# Mutating a nanobody against an actinomycete cupin

The nanobody covers a patch of short strands and adjoining loops on a cupin from Actinomycetes, where hydrophobic side chains lie among polar and charged ones. None of these binders has been made or assayed, so structures and outcomes alike are computed predictions.

Target sequence: MSTGSHGDVQLENEHFRVTQWTIEPGGVIPMHRHDFEYVVIPLVTDIMHVRNADGTEIEAALQTGVSYTRPAGSEHEVSNPHSSANIVFVEVEKLA

Starting nanobody: QVQLVETGGGLVQAGGSLRLSCAASGSTSNIKVMGWFRQAPGKEREFVATISWSSGITYYADSVKGRFTISRDNGKNMVYLQMHSLKPEDTAIYYCAAFAYDPDTNEGLLVYWGQGTQVTVSS

The two are predicted to dock like this:
């Protein structure tokens, strides 16, 4: 089944893995766990939906170019239930 | 908690102008971005414009670029949307939004919404 999302690994070396994610309108990145601390770099300004493993739900704001970090061990599902546009962001994972 | 109150909506003829205002109150010290989204009947909410609270950097949806201007008054916790050259397709409920850091979660920016103000552009 299509999730309406896709990741494109732009580069990876021993220190970093950089992935661009796209979530189409109505799309989802299904529940997943991050093994590494990472930076999120939004490429659009919009709102995405996050459902954490503990069941809490939030609207996460994205401002183009305004980066934030997330800890290793984050486990969540991320979706685009309300926008008519693609949500696009880059994740930079710190591998070492 | 952040509370947002919009004012300035109304009925205007195509080609006309309106200025929307939004006042933020409550726990405003962690606001990083304020802006406007809109929702037309039967459509999804869409981004209109944002302004970074500290730097004043702005972003606009392509559909409003050149016609709408967002500005801020940090001292009054106010954001404004000046709308010019209004078109019938601009008809929507306009929602003020604030993107604020929540230090308890440290999970990026949370969004707070106003109740919305109706803008109707007649042809």
């Amino acid at each position: 089944m299509s999730t309406g999302s896709h990741g494109d690994v732009q580069l990876e070396n021993e220190h970093f893995r950089v992935t661009q994610w796209t979530i189409e309108p109505g799309g989802v990145i299904p529940m997943h766990r991050h093994d590494f601390e990472y930076v999120v770099i939004p490429l659009v300004t919009d709102i995405m939906h996050v459902r954490n493993a503990d069941g809490t739900e939030i609207e996460a704001a994205l401002q183009t170019g305004v980066s934030y970090t997330r800890p290793a061990g984050s486990e969540h599902e991320v979706s685009n239930p309300h926008s008519s546009a693609n949500i696009v962001f880059v994740e930079v994972e710190k591998l070492a | 908690q952040v509370q947002l109150v919009e004012t300035g909506g109304g009925l205007v003829q195509a080609g006309g102008s309106l200025r929307l205002s939004c006042a933020a109150s409550g726990s405003t010290s962690n606001i990083k971005v304020m802006g406007w989204f809109r929702q037309a009947p039967g459509k999804e909410r869409e981004f209109v414009a944002t302004i970074s609270w500290s730097s004043g950097i702005t972003y606009y949806a392509d559909s409003v670029k050149g016609r709408f201007t967002i500005s801020r008054d940090n001292g009054k916790n106010m954001v404004y949307l000046q709308m010019h050259s209004l078109k019938p397709e601009d008809t929507a409920i306009y929602y003020c939004a604030a993107f604020a850091y929540d230090p308890d979660t440290n999970e990026g920016l949370l969004v707070y919404w106003g109740q919305g103000t109706q803008v109707t552009v007649s042809s």

Residues are numbered sequentially along each chain, not by an antibody scheme. Every mutation is in the binder, and each trial is compared with the reference, the best design up to that point.

## Trial 1: L109V

Problem: What happens when L109, in CDR3, is shortened to valine?

Solution: The model rates the binder less likely to bind. L109 forms a backbone-to-backbone hydrogen bond with target A61, whereas the valine variant has no reliable pose. Valine can make the same bond in principle, so its branching next to the backbone may be the difficulty.

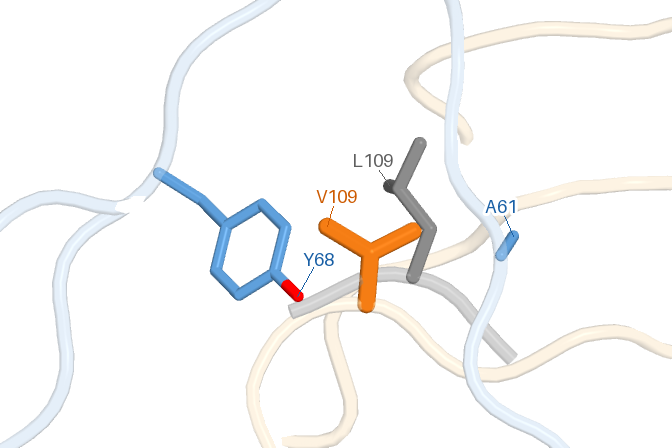
L109V beside target A61 and Y68, with the old side chain gray, the new one orange and target residues blue. In every panel, a dashed line is a polar contact in that particular model; the description keeps to bonds found in a majority of the models.

## Trial 2: L109I and V111I

Problem: How does CDR3 take isoleucine at both 109 and 111?

Solution: Binding becomes far less likely, by the model. In the reference, L109 bonds to the backbone of target A61 and V111 rests against target I47 and E59. The variant cannot be placed with confidence. Branching at 109 or crowding at 111 could be responsible, but the pair does not separate them.

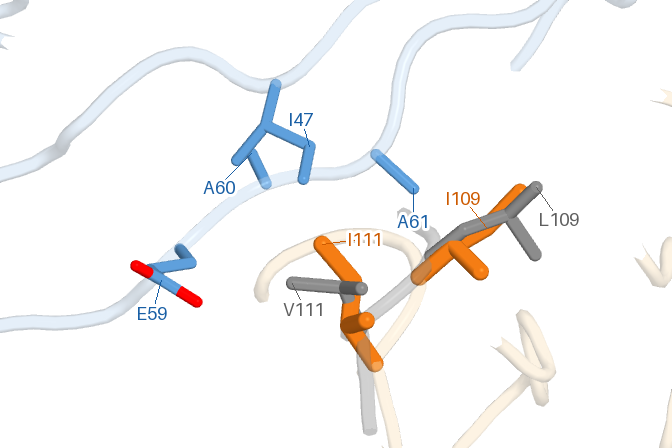
L109I and V111I with target I47, E59, A60 and A61.

## Trial 3: F99L

Problem: What does leucine do in place of F99 in CDR3?

Solution: It leaves the design much less likely to bind in the model. The phenylalanine lies against target I47 and A61, and no dependable pose emerges with leucine. Both are hydrophobic, which suggests that the ring's size and flat shape matter.

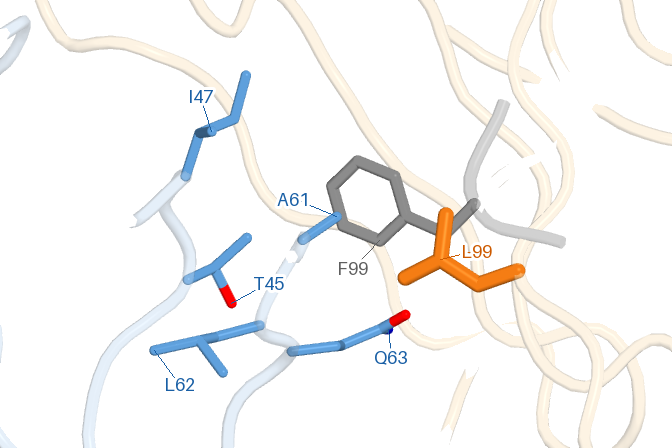
F99L among target T45, I47, A61, L62 and Q63.

## Trial 4: L110S

Problem: What follows from a small, polar serine at CDR3 position 110?

Solution: The predicted likelihood of binding hardly moves, and the reference stays. L110 only grazes target I58, E59 and A61, and serine still brushes E59 and A61. There seems to be little packing to lose.

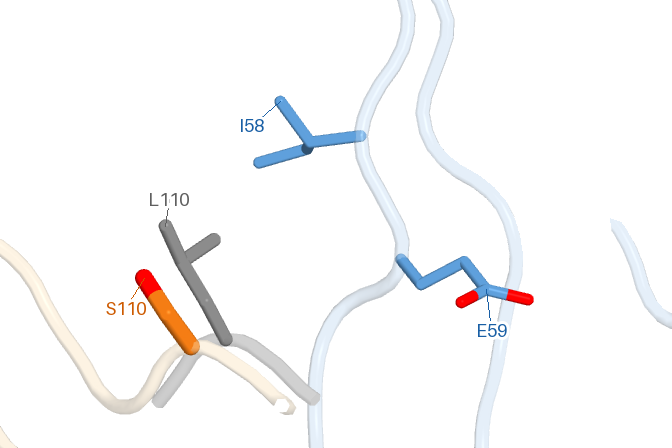
L110S near target I58 and E59.

## Trial 5: L110V

Problem: And with valine at 110?

Solution: The design is about as likely to bind as before, by the model. Like serine, valine skims target E59 and A61 and loses leucine's faint touch on I58. A hydrogen bond appears between binder N106 and target T69 without a clear benefit, so the mutation is not kept.

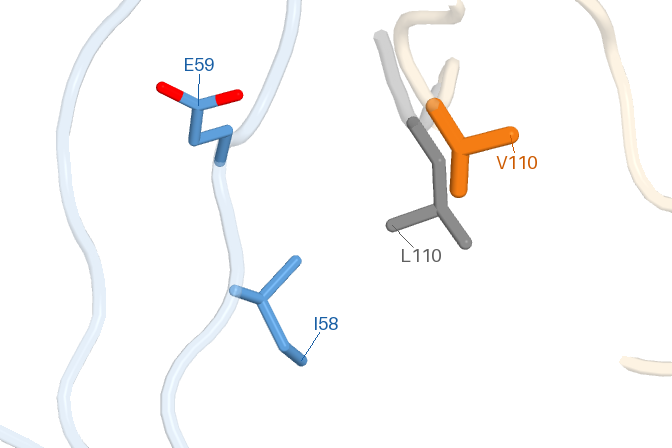
L110V near target I58 and E59.

## Trial 6: T50H

Problem: How does histidine fare in place of T50 in CDR2?

Solution: The model finds this variant far less likely to bind. T50 sits against target T45 and hydrogen-bonds to target Q63, while histidine yields no trustworthy pose. Its ring can form hydrogen bonds too, but may not fit a site suited to threonine.

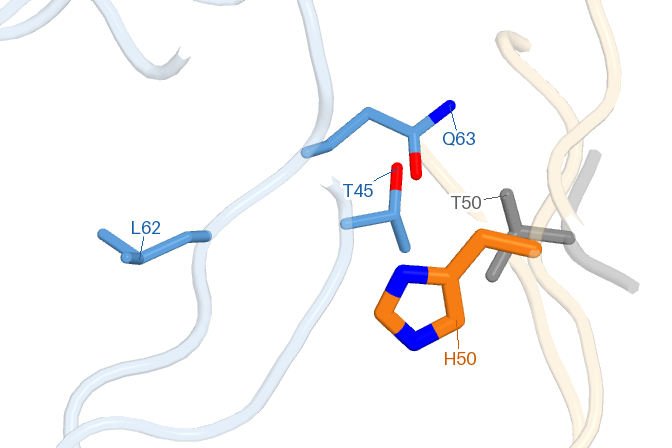
T50H with target T45, L62 and Q63.

## Trial 7: F99Y

Problem: What if F99 gains a hydroxyl and becomes tyrosine?

Solution: Binding is less likely according to the model, though the drop is smaller than with leucine. The pose is again uncertain. Tyrosine retains the ring that meets target I47 and A61, but its polar tip may be hard to accommodate there.

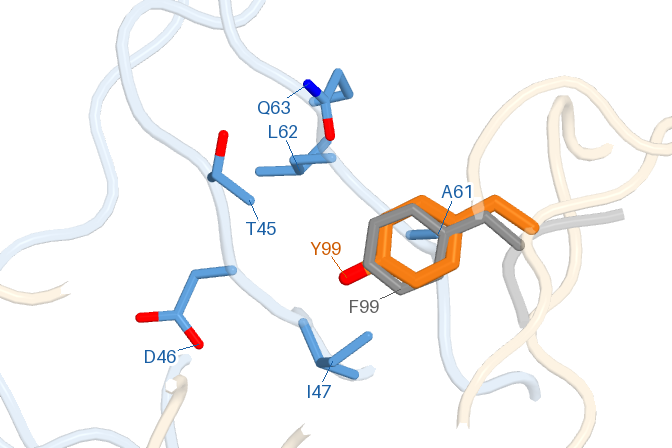
F99Y among target T45, D46, I47, A61, L62 and Q63.

## Trial 8: T50S and N106D

Problem: What comes of pairing T50S in CDR2 with N106D in CDR3?

Solution: Together they make the binder less likely to bind, by the model. T50 engages target T45 and Q63, N106 just reaches target T69, and the variant has no reliable placement. Serine lacks threonine's methyl group and aspartate adds a negative charge. Either could explain the loss.

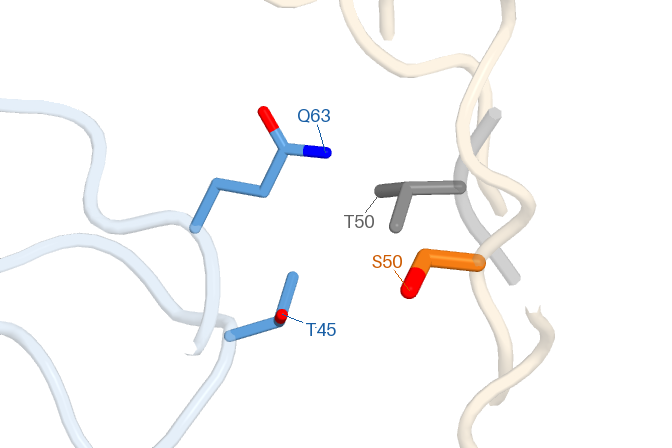
T50S beside target T45 and Q63.

## Trial 9: G108L

Problem: What happens when G108 in CDR3 becomes leucine?

Solution: The model judges the design more likely to bind, and it becomes the reference. Glycine makes only glancing contact with target Y68, but leucine nestles against target I58, Y68 and R70. Binder L109 now also presses on target A61. The new side chain probably covers nonpolar surface that glycine leaves bare.

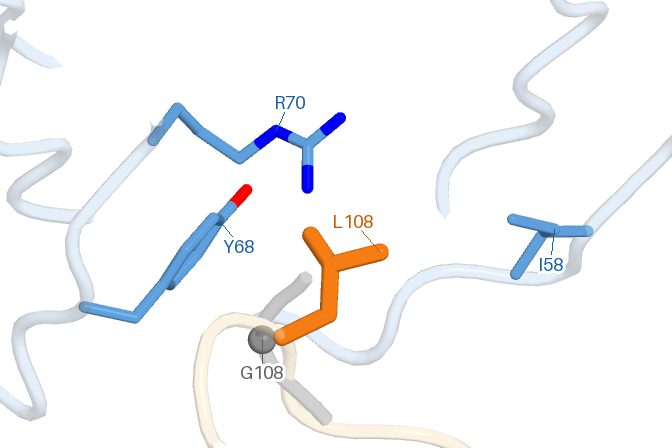
G108L with target I58, Y68 and R70.

## Trial 10: L109Y

Problem: With L108 in place, how does tyrosine do at 109?

Solution: This variant is far less likely to bind in the model. L109 both touches target A61 and bonds to its backbone, while tyrosine gives no confident placement. The larger side chain may not settle in this version of the binder, though there are no new contacts to show why.

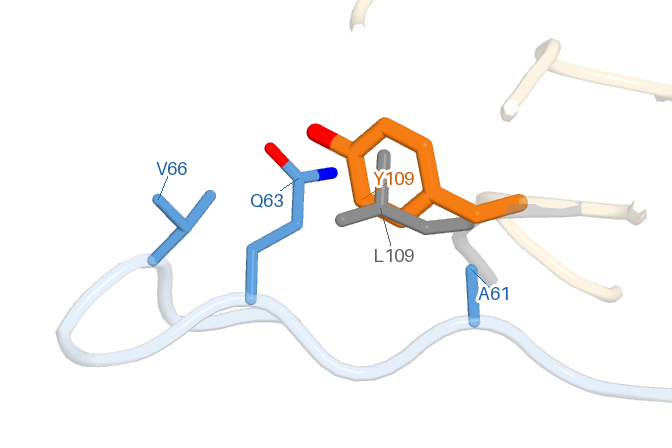
L109Y near target A61, Q63 and V66.

## Trial 11: L110I

Problem: What does isoleucine change at 110?

Solution: The model sees essentially the same chance of binding, so leucine stays. Both side chains lightly touch target I58, E59 and A61. Together with the serine and valine results, this suggests a tolerant position at the margin of the interface.

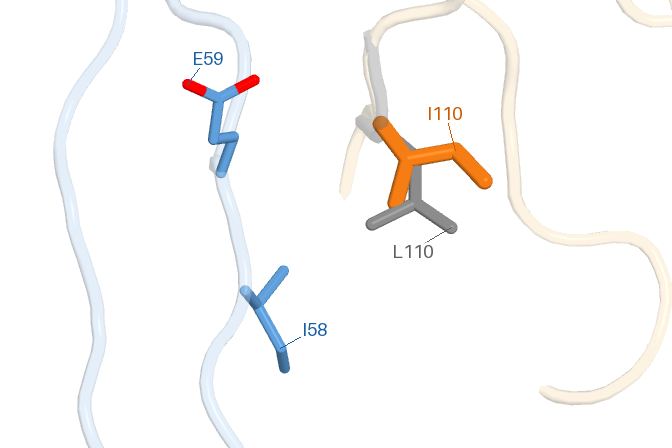
L110I near target I58 and E59.

## Trial 12: S52L

Problem: What is the effect of leucine in place of S52 in CDR2?

Solution: The binder becomes far more likely to bind, by the model, and S52L joins G108L in the reference. Serine has no lasting contact with the target, whereas leucine reaches target Q63. Glutamine has a nonpolar stem beneath its polar tip, and leucine may help enclose it alongside binder V33, T50 and Y59.

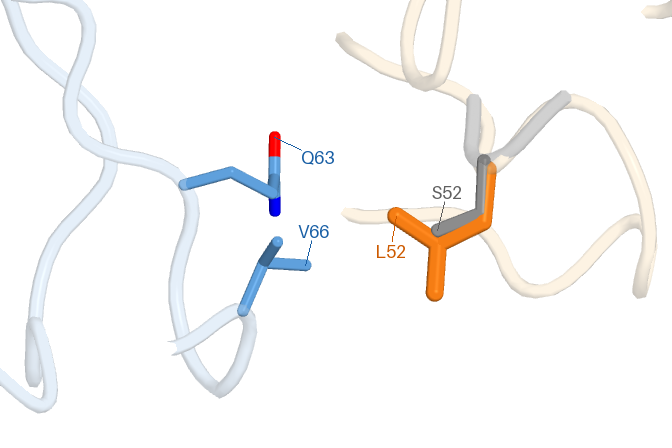
S52L with target Q63 and V66.

## Trial 13: E107N

Problem: What if the charged E107 in CDR3 becomes a neutral asparagine?

Solution: The predicted chance of binding is about level, and the reference stands. Here E107 has a salt bridge to target R70 and a backbone-to-backbone hydrogen bond with target T69. Asparagine gives these up and simply leans on T69. The salt bridge may contribute little, as is common when water competes for the charges.

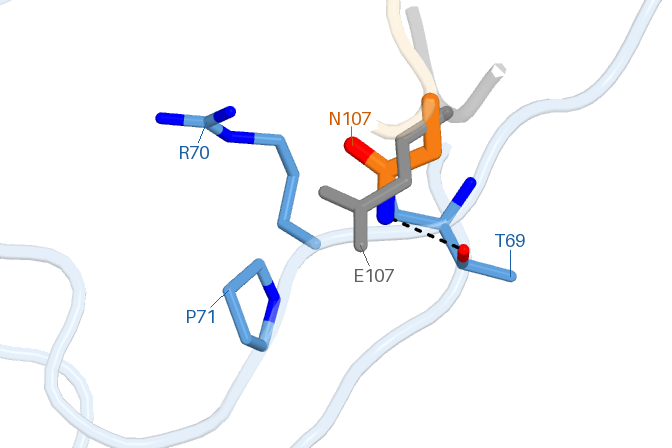
E107N beside target T69, R70 and P71.

## Trial 14: L52F

Problem: How does phenylalanine compare with leucine at 52?

Solution: It makes binding less likely in the model, so L52 remains. The ring keeps the contact with target Q63 and adds target V66, so the contacts alone do not explain the decline. Leucine's smaller, more flexible side chain may simply fit better.

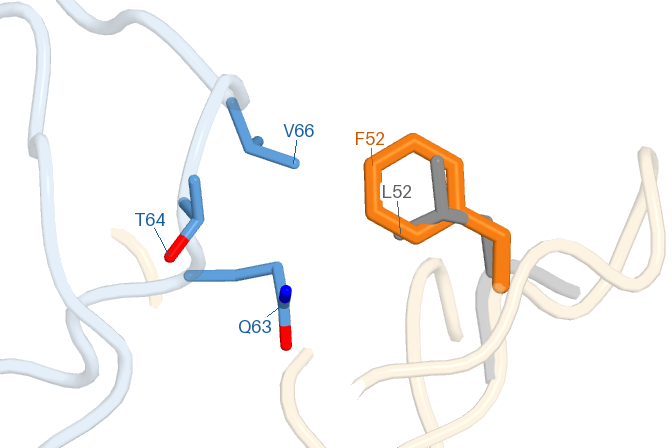
L52F with target Q63, T64 and V66.

## Trial 15: Y59N and L109F

Problem: What results from Y59N in CDR2 together with L109F in CDR3?

Solution: By the model, the pair is much less likely to bind. Position 59 trades its packing on target Q63 and T64 for a hydrogen bond to target T45. F109 keeps leucine's contacts with target A61 and extends to target V66 and Y68. Losing the ring at 59 is a plausible cause, but neither mutation is tested alone.

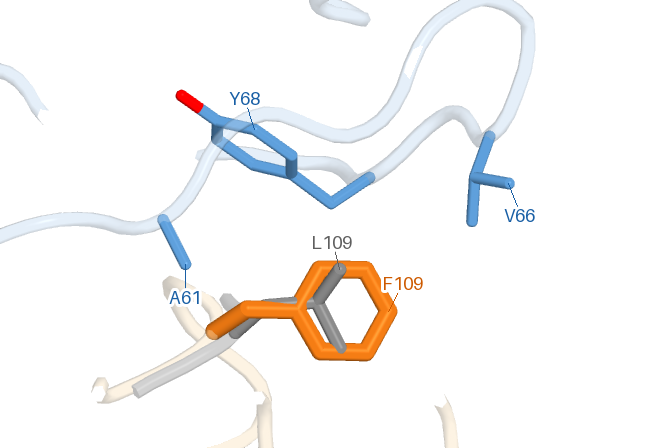
L109F with target A61, V66 and Y68.

## Trial 16: E107M

Problem: What does a nonpolar methionine do at 107?

Solution: The design is neither clearly more nor less likely to bind in the model, and is not adopted. Glutamate's links to target T69 and R70 disappear, leaving only a faint touch on target Y68. Again the salt bridge appears dispensable.

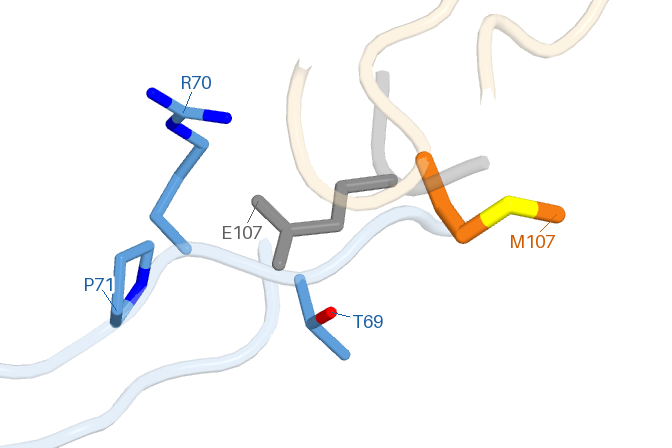
E107M beside target T69, R70 and P71.

## Trial 17: Y59R

Problem: How does the binder respond to arginine at 59?

Solution: Its modelled likelihood of binding falls sharply. Tyrosine covers target Q63 and T64, but arginine holds only T64. Binder F99 also loses a contact it has by now with target T45, while framework E44 gains a hydrogen bond to target H82. A flexible, charged chain seems a poor substitute for the flat ring.

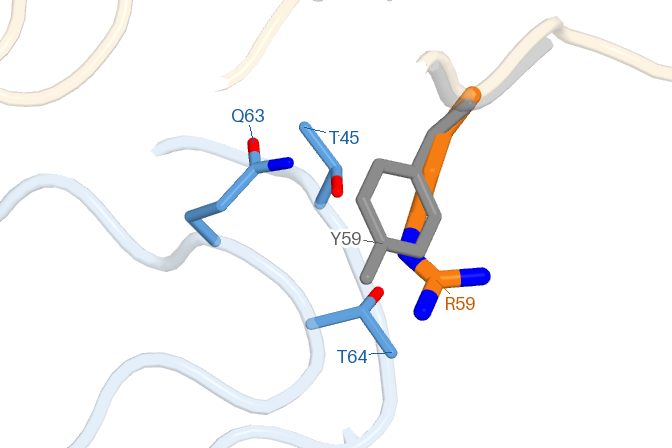
Y59R with target T45, Q63 and T64.

## Trial 18: E107N and L109Y

Problem: What happens when E107N and L109Y are made together in CDR3?

Solution: The design is more likely to bind, by the model, and both mutations enter the reference. N107 gives up the salt bridge to target R70 and hydrogen-bonds to target T69, including its backbone. Y109 preserves leucine's bond and packing with target A61 and spreads onto target V66 and Y68. Binder T105 now meets target I58, and T105 and N106 form backbone hydrogen bonds with R70, although framework W113 loses its bond to target E59.

E107N alone changes little, and L109Y fares very poorly before S52L is present. The loop may settle differently with both mutations, or L52 may help it tolerate tyrosine. Neither mutation can take the credit alone.

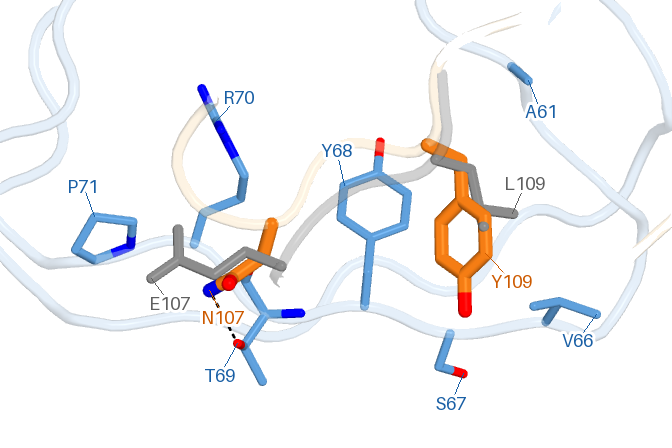
E107N and L109Y along target A61, V66, S67, Y68, T69, R70 and P71.

## Trial 19: Y59S

Problem: What does serine do at 59?

Solution: The model considers this variant less likely to bind, and tyrosine stays. Serine scarcely reaches target Q63 and loses target T64. Binder W113 regains its hydrogen bond to target E59, but that apparently does not make up for the missing ring.

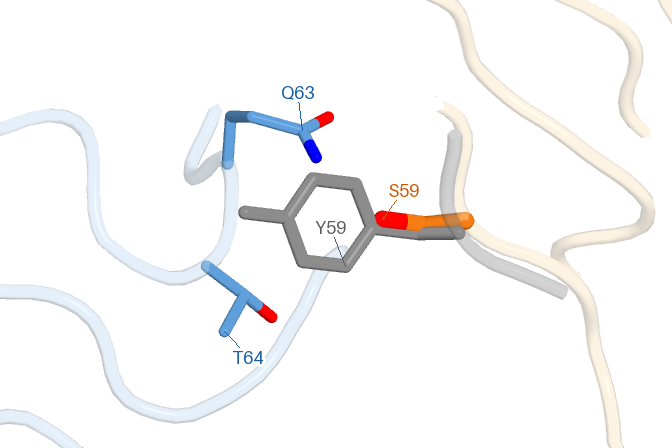
Y59S near target Q63 and T64.

## What this target wants from a binder

The best design comes from trial 18 and carries S52L, E107N, G108L and L109Y. Its predicted interface is confident, and by the model it is far more likely to bind than the starting nanobody.

Final nanobody: QVQLVETGGGLVQAGGSLRLSCAASGSTSNIKVMGWFRQAPGKEREFVATILWSSGITYYADSVKGRFTISRDNGKNMVYLQMHSLKPEDTAIYYCAAFAYDPDTNNLYLVYWGQGTQVTVSS

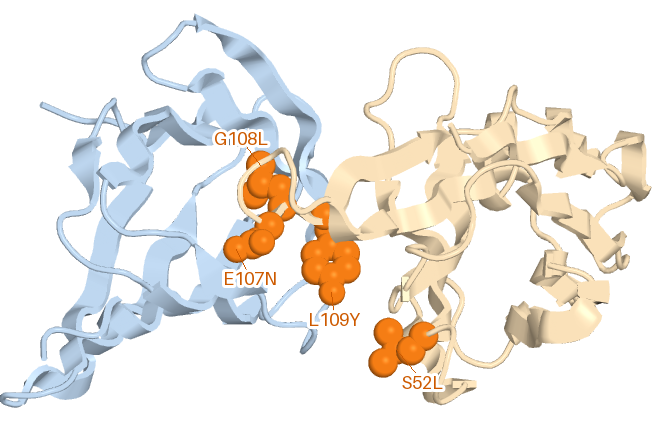
The final complex, with the target pale blue, the binder pale orange and side chains that differ from the start as orange spheres.

Around target Q63, the predictions favor close, well-shaped packing from the binder: leucine at 52, the tyrosine ring at 59, and threonine at 50 to supply a hydrogen bond. Beside these, F99 presents a nonpolar ring to target T45, I47, A61 and Q63. Binder V33 and V111 and framework F37, E44, F47 and W113 also make contact, but their separate contributions are untested.

Further along CDR3, the predictions favor leucine at 108 against target I58, A60, Y68 and R70, and a backbone bond from 109 to target A61. Tyrosine at 109 is favored only in the design that also has N107 and L52. Position 110 tolerates every substitution tried, and 107 needs no negative charge.

The predictions argue against leucine or tyrosine at 99, histidine at 50, phenylalanine at 52, valine at 109 and removing the ring at 59. Extra contacts do not ensure a gain, and a mutation disfavored in one design can belong to a better combination.